# Shaping a minibinder against GreA

The target was the transcription elongation factor GreA from Actinomycetota. Its binding site lay on a helical surface that mixed small alanines and larger nonpolar side chains with polar and charged ones.

Target sequence: MTDPENLISKDTYDRLVTEVEDLEGRGRSDIAAQIKTAREWGDLKENAEYHAAKDAQGMLERKIHLLRERIDTAEIAAEGKADGRVGFGSVVKVRDESSGKEQEYELVSSPDQDLSNGKLSFESPVAQALSGRGEGDTAEVRLPNGTTRRFEVLSIA

Starting binder, 91 residues: SQEEKDAEQVEKNRQALQRMAPFVKILIMIGLTREQPKAVLVRLLKARGLKEDDAKVIAEGILEAVKLDEKEEEEKIAELAKLMLERLKAQ

In silico complex, binder last:
Amino acid sequence: MTDPENLISKDTYDRLVTEVEDLEGRGRSDIAAQIKTAREWGDLKENAEYHAAKDAQGMLERKIHLLRERIDTAEIAAEGKADGRVGFGSVVKVRDESSGKEQEYELVSSPDQDLSNGKLSFESPVAQALSGRGEGDTAEVRLPNGTTRRFEVLSIA
Amino acid sequence: SQEEKDAEQVEKNRQALQRMAPFVKILIMIGLTREQPKAVLVRLLKARGLKEDDAKVIAEGILEAVKLDEKEEEEKIAELAKLMLERLKAQ
Repeated sequence: MTDPENLISKDTYDRLVTEVEDLEGRGRSDIAAQIKTAREWGDLKENAEYHAAKDAQGMLERKIHLLRERIDTAEIAAEGKADGRVGFGSVVKVRDESSGKEQEYELVSSPDQDLSNGKLSFESPVAQALSGRGEGDTAEVRLPNGTTRRFEVLSIA
Repeated sequence: SQEEKDAEQVEKNRQALQRMAPFVKILIMIGLTREQPKAVLVRLLKARGLKEDDAKVIAEGILEAVKLDEKEEEEKIAELAKLMLERLKAQ
């Protein structure tokens, strides 16, 4: 069973890789130059510029480590529409059976959730209940407030 | 003259602030919040003699300047260098 916390889109994965490569290249190079410049100038009593640059170097390396760890543990979601079932990355149109209202969700990673634009976290209770359903199926969701909602899957893209 | 001394000090201030801008850009690149880069700038500016309230004003100006294109950034840094002299004289 895939751990939803590690599941990310290919686009998110590519962005993380691009970011970490920039930090490892340009970031390390720039901070090394800043440290060198701070040591050469010596225009402060305790050389505050040098100490600030060394602190920033530590922050940079910590950021690189965290990004690399996230990249190393990431599981890239397959595009869900290939088998006709709801999955990570699917665009799903549903109908709430109690209200009759129809809504469209794109199932995204939690950092990319944007409910005003219809981007619903795949880790959310609604998305988890919809996962694996086909068109015409219903899903029952127990919401955090204790109520239960039923949704019909109208379409999957 | 006093005008010549002031101009020399403004140029020294400009050079110091210009050195801080690349450093701020590094902090932004690694995704630190606005408050963390500001705190670092305030510490550096206080090391150059500014009292904390004045250092905060100059630090905010640098944070705004690094968002501008290169020409506008240089113009803003030059303005901040003059402001820094005025604030140091008032202390």

All structures and binding outcomes described here were computed, and none was measured in the laboratory. Each trial altered the current lead, initially the starting binder, and was judged against it.

## The two contact helices and the loops

Trial 1 combined I26Y and L44V. Binder Ile26, in helix 1, lay against target Asp30 and Ile31, while Leu44, in helix 2, rested on target Ala48, Glu49 and Ala52. Predicted affinity decreased. The variant could not be placed reliably on the target, so neither added bulk at 26 nor shorter reach at 44 could be singled out.

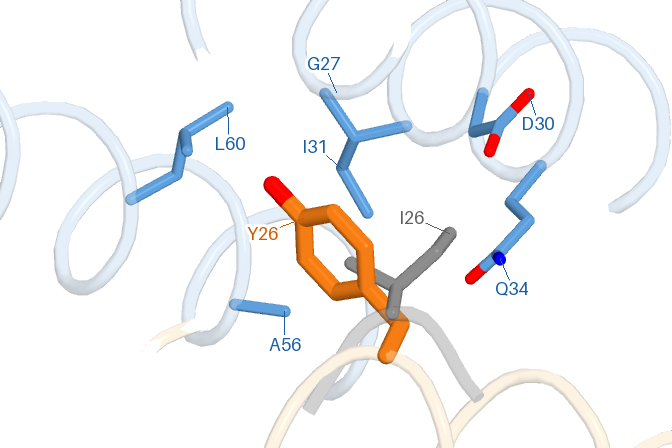
I26Y near target Asp30, Ile31 and Gln34, with the old side chain gray, the new one orange and target residues blue. These views use one predicted model apiece and draw its polar contacts as dashes; the discussion ignores those that don't recur across predictions.

Trial 2 made L68F at a binder loop residue with no stable target contact. Predicted affinity was essentially unchanged. Phenylalanine found no steady partner either, probably being too far from the interface.

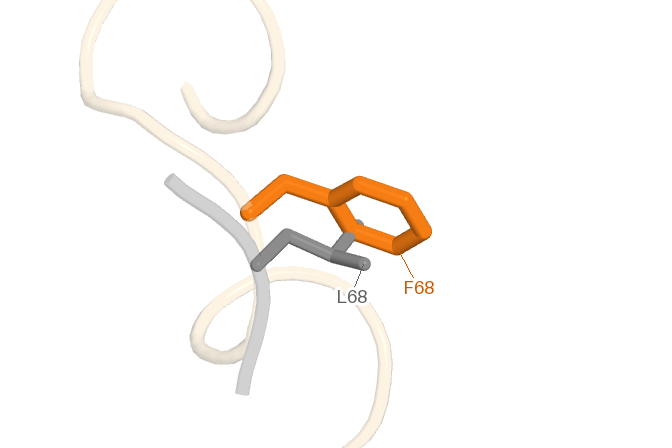
L68F, with no target residue close enough to draw.

Trial 3 paired V40F with L44K. Binder Val40 grazed target Ala52, part of the patch under Leu44. The pair was computed to be unfavorable. No dependable bound arrangement emerged; crowding by the ring and a charge beside the target's alanines were both possible causes.

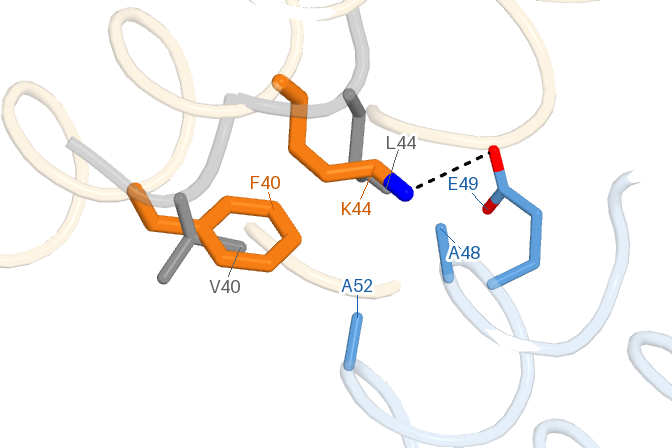
L44K and V40F beside target Ala48, Glu49 and Ala52.

Trial 4 introduced F23E and M29A. Binder Phe23 sat among target Ile31, Gln34, Ala52, Ala53 and Ala56, and Met29 covered target Leu23 and Gly27. Predicted affinity decreased, and the binder's placement became uncertain. Burying a carboxylate, trimming the methionine, or both could have been responsible.

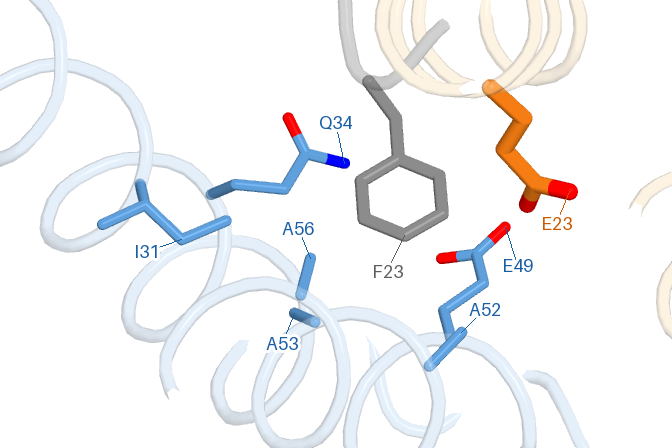
F23E, laid onto the earlier design's pose, among target Ile31, Gln34, Ala52, Ala53 and Ala56.

In trial 5, R43A and A47L altered helix 2, where Arg43 formed a salt bridge with target Asp55 and Ala47 brushed target Ala48. Together they were computed to be unfavorable. The modelled complex was too uncertain to show why.

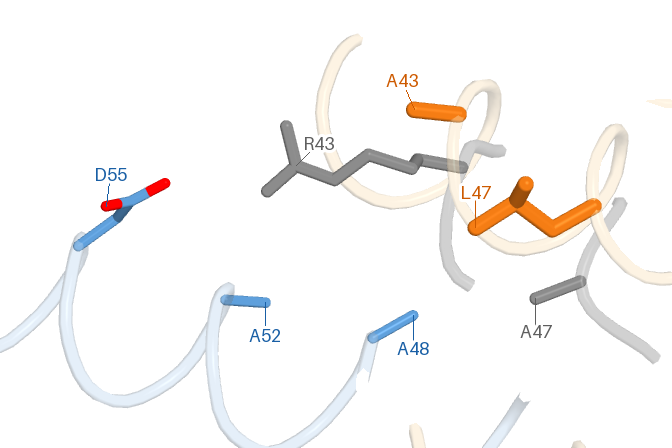
R43A and A47L near target Ala48, Ala52 and Asp55.

Trial 6 changed only the partner of target Asp55, with R43S. Predicted affinity held about level, so the current lead stayed. Serine made no lasting contact, while the backbone of binder Ile30 gained a hydrogen bond to target Lys63. The salt bridge appeared dispensable, perhaps because water competes well for exposed charges.

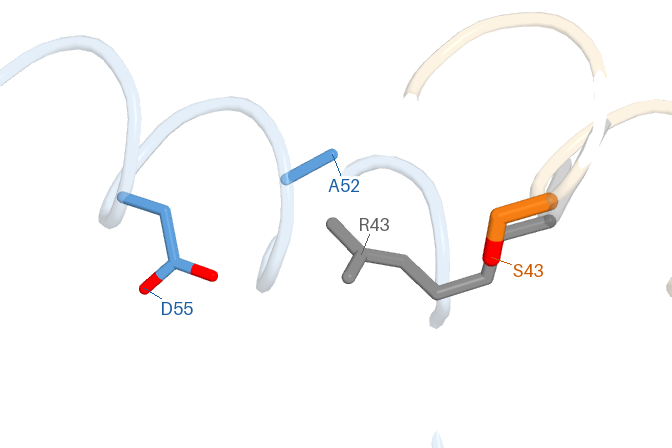
R43S beside target Ala52 and Asp55.

Trial 7, L32V, shortened a binder loop residue that leaned on target Met59. The substitution was computed to be neutral and was not kept. Valine only skimmed the methionine, suggesting that this contact contributed little.

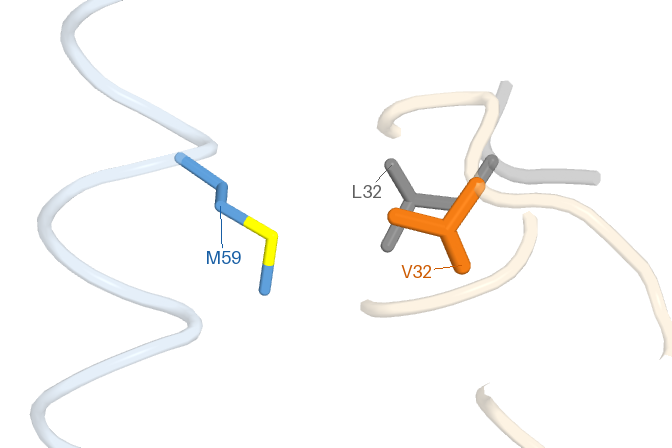
L32V next to target Met59.

## Around target Gln34, Trp41 and Glu49

Trial 8 combined R19Y and L44N. Binder Arg19 lay against target Trp41 and formed a salt bridge with Glu49; binder Leu44 covered target Ala48, Glu49 and Ala52. Predicted affinity decreased, with no trustworthy model of the complex. Every replacement of binder Leu44 had fared poorly, but always alongside another substitution, leaving its own importance unresolved.

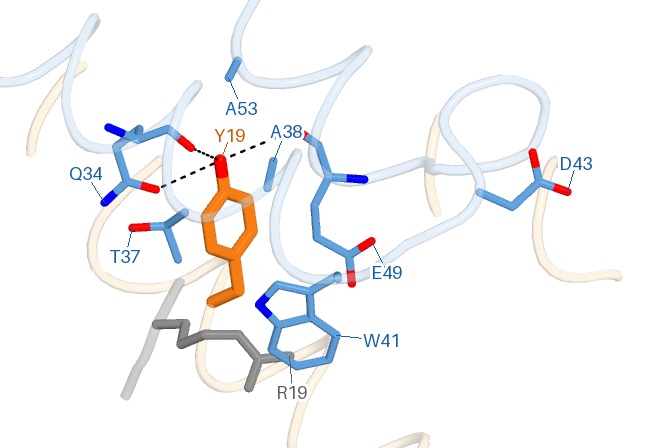
R19Y near target Gln34, Thr37, Trp41 and Glu49.

Trial 9 made P22G in helix 1, where proline lightly touched target Gln34. Predicted affinity increased greatly, and the variant became the current lead. Glycine touched Gln34 just as lightly, but binder Arg19 now reached target Thr37, binder Ile26 met target Gln34, and the binder's Ile30 backbone bonded to target Lys63. The salt bridge from binder Arg43 disappeared. Proline lacks the amide hydrogen needed for helical hydrogen bonding, so its removal probably let the helix settle against the target, even though glycine is itself a weak helix former.

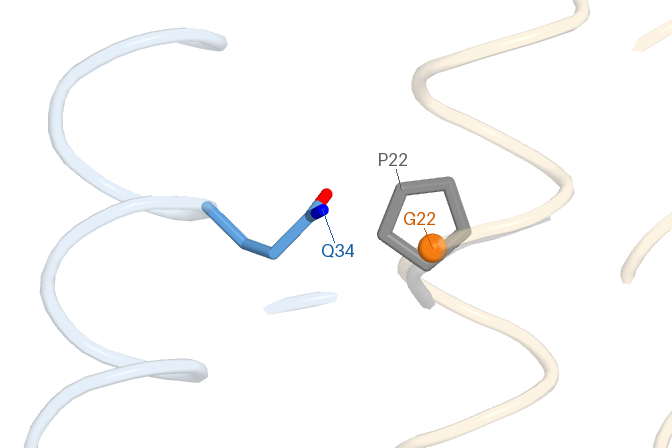
P22G beside target Gln34.

Trial 10 brought in Q15F and R19H. Binder Gln15 grazed target Trp41, while Arg19 contacted target Thr37, Trp41 and Glu49. The pair was computed to be favorable, and both were carried forward. His19 gave up the salt bridge but lay against target Gln34, Thr37 and Trp41, hydrogen bonding with both the side chain and backbone of Gln34. Phe15 touched Trp41 only lightly in this model. Histidine's compact polar ring offered a plausible explanation, although the two substitutions were not separated.

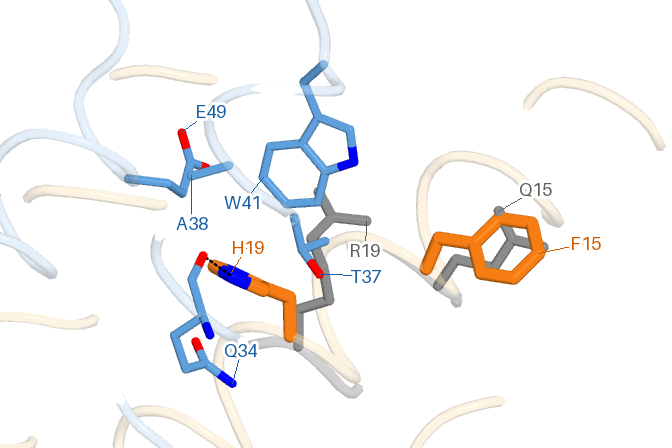
R19H and Q15F near target Gln34, Thr37 and Trp41.

Trial 11, H19N, replaced the ring nestled against target Gln34, Thr37 and Trp41. A large decrease in predicted affinity followed. Asparagine retained only the Thr37 contact; elsewhere, binder Phe23 met target Gln34 and binder Leu32 left target Met59. A small amide apparently could not reproduce the ring's fit.

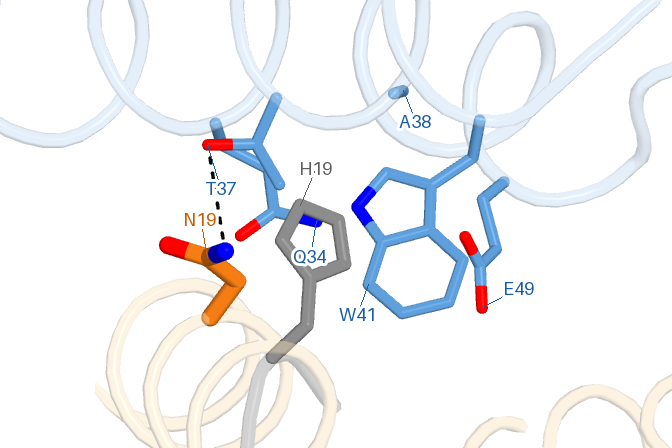
H19N facing target Gln34, Thr37 and Trp41.

Trial 12 tested H19S at the same histidine, with the same target neighbors. It was computed to be strongly unfavorable. Serine preserved some hydrogen bonding to target Gln34 but none of the packing, and binder Ile26 also lost touch with Gln34. Hydrogen bonds alone therefore seemed insufficient here.

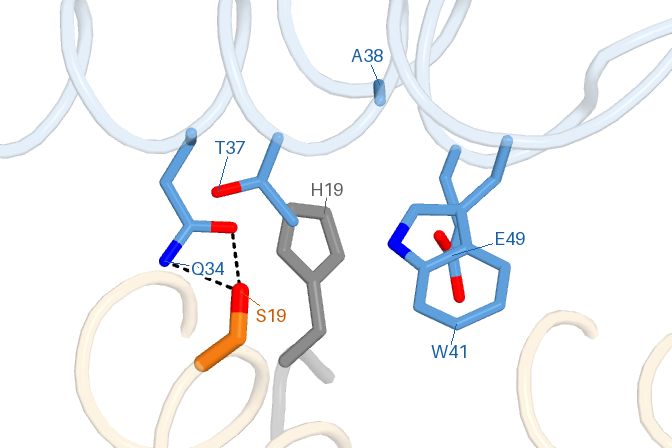
H19S facing target Gln34, Thr37 and Trp41.

Trial 13 made R48W in helix 2, where arginine formed a salt bridge with target Glu49. Predicted affinity decreased sharply. Tryptophan rested on target Trp41 and hydrogen bonded to Glu49, but offered no counter-charge. With binder Arg19 already gone, this remaining salt bridge may have been especially valuable.

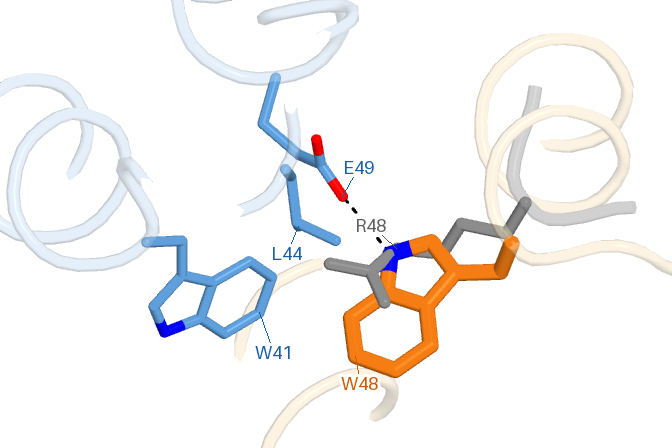
R48W near target Trp41, Leu44 and Glu49.

## Helix 1 along the target's helices

Trial 14, F23R, changed the binder ring that covered target Ala52, Ala53 and Ala56 in the current lead. The substitution was computed to be highly unfavorable. Arginine touched target Gln34 and Ala53, formed a salt bridge with Glu49, and hydrogen bonded to Gln34 and the Ala52 backbone. Meanwhile, binder His19 lost part of its bonding to Gln34. The new polar contacts probably failed to repay that disruption and the cost of drawing a charge out of water.

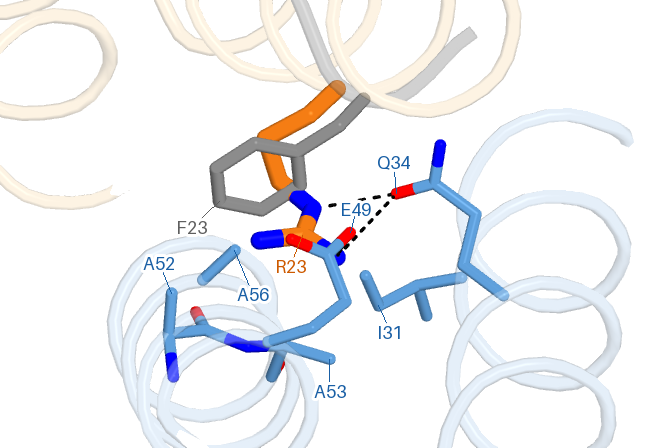
F23R among target Gln34, Glu49, Ala52 and Ala53.

Trial 15 introduced I26K where binder isoleucine lay on target Asp30, Ile31 and Gln34. Predicted affinity decreased greatly. Lysine stayed against Asp30 and hydrogen bonded to Gln34, but left Ile31, and binder His19 lost much of its hold on Gln34. New contacts from binder Phe23, Ile30 and Gly31 did not compensate. As in trial 14, a long charged side chain seemed to sacrifice nonpolar packing while competing for the histidine's partner.

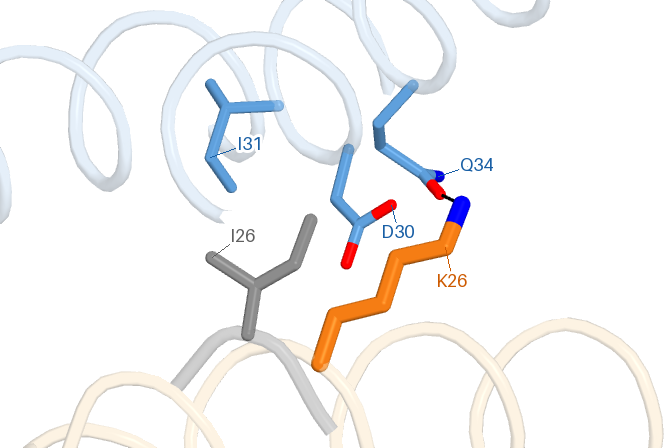
I26K beside target Asp30, Ile31 and Gln34.

Trial 16 returned to the phenylalanine over target Ala52, Ala53 and Ala56, with F23L. Predicted affinity increased, making this the current lead. Binder Leu23 kept the Ala52 contact and bonded through its backbone to target Gln34. Binder Leu27 and Leu44 gained contacts with target Ala56 and Ala52, respectively, although binder Ile26 left target Gln34 and the Ile30 bond to target Lys63 was lost. A smaller, still nonpolar side chain may have let its neighbors approach the flat alanine patch.

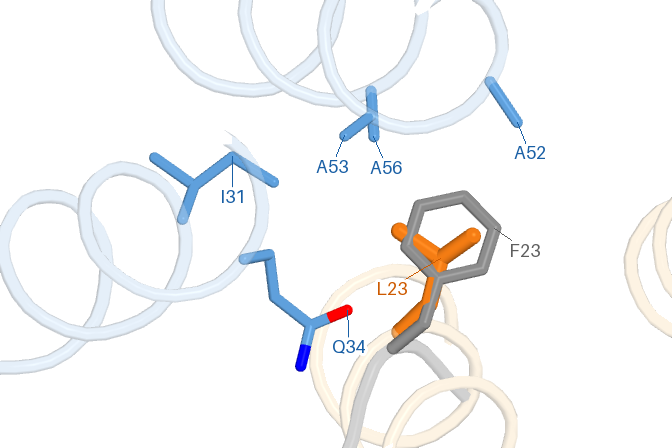
F23L near target Gln34, Ala52, Ala53 and Ala56.

Trial 17 made A16T at a binder alanine in glancing contact with target Trp41. There was no clear change in predicted affinity, and alanine was retained. Threonine merely brushed target Trp41 and Glu49, consistent with a position on the rim.

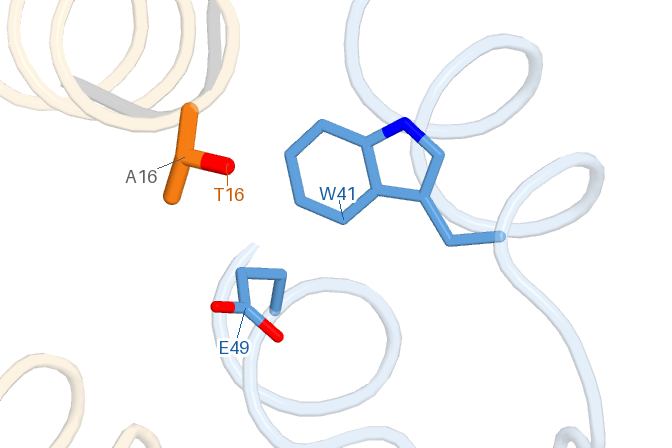
A16T beside target Trp41 and Glu49.

## The interface as a whole

The best design came from trial 16 and carried Q15F, R19H, P22G and F23L. Its predicted affinity was far above that of the start, and its interface was modelled with confidence.

Final sequence: SQEEKDAEQVEKNRFALQHMAGLVKILIMIGLTREQPKAVLVRLLKARGLKEDDAKVIAEGILEAVKLDEKEEEEKIAELAKLMLERLKAQ

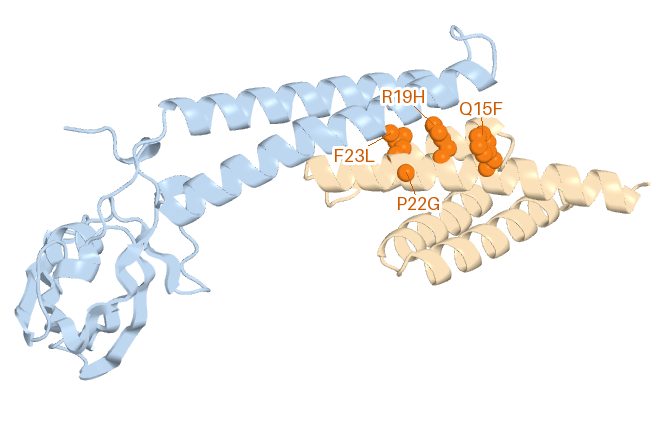
The final complex, with the target pale blue, the binder pale orange and side chains that differ from the start as orange spheres.

The predictions favored a binder whose helix 1 carried most of the interface, without proline at 22. Histidine suited position 19, combining hydrogen bonds to target Gln34 with packing on Thr37 and Trp41, where binder Phe15 also rested in the final model. Position 23 favored a medium-sized nonpolar side chain, and binder Ile26, Leu27, Met29 and Ile30 continued that nonpolar stripe across target Ile31, Ala56, Leu23, Met59 and Leu60. On helix 2, the favored design kept leucine at 44 over the target's alanines and a positive charge at 48 facing target Glu49.

The predictions argued against charges at binder positions 23 and 26, small polar residues at 19, and trading the Arg48 salt bridge for aromatic bulk. Binder positions 16, 32, 43 and 68 tolerated the single substitutions tried.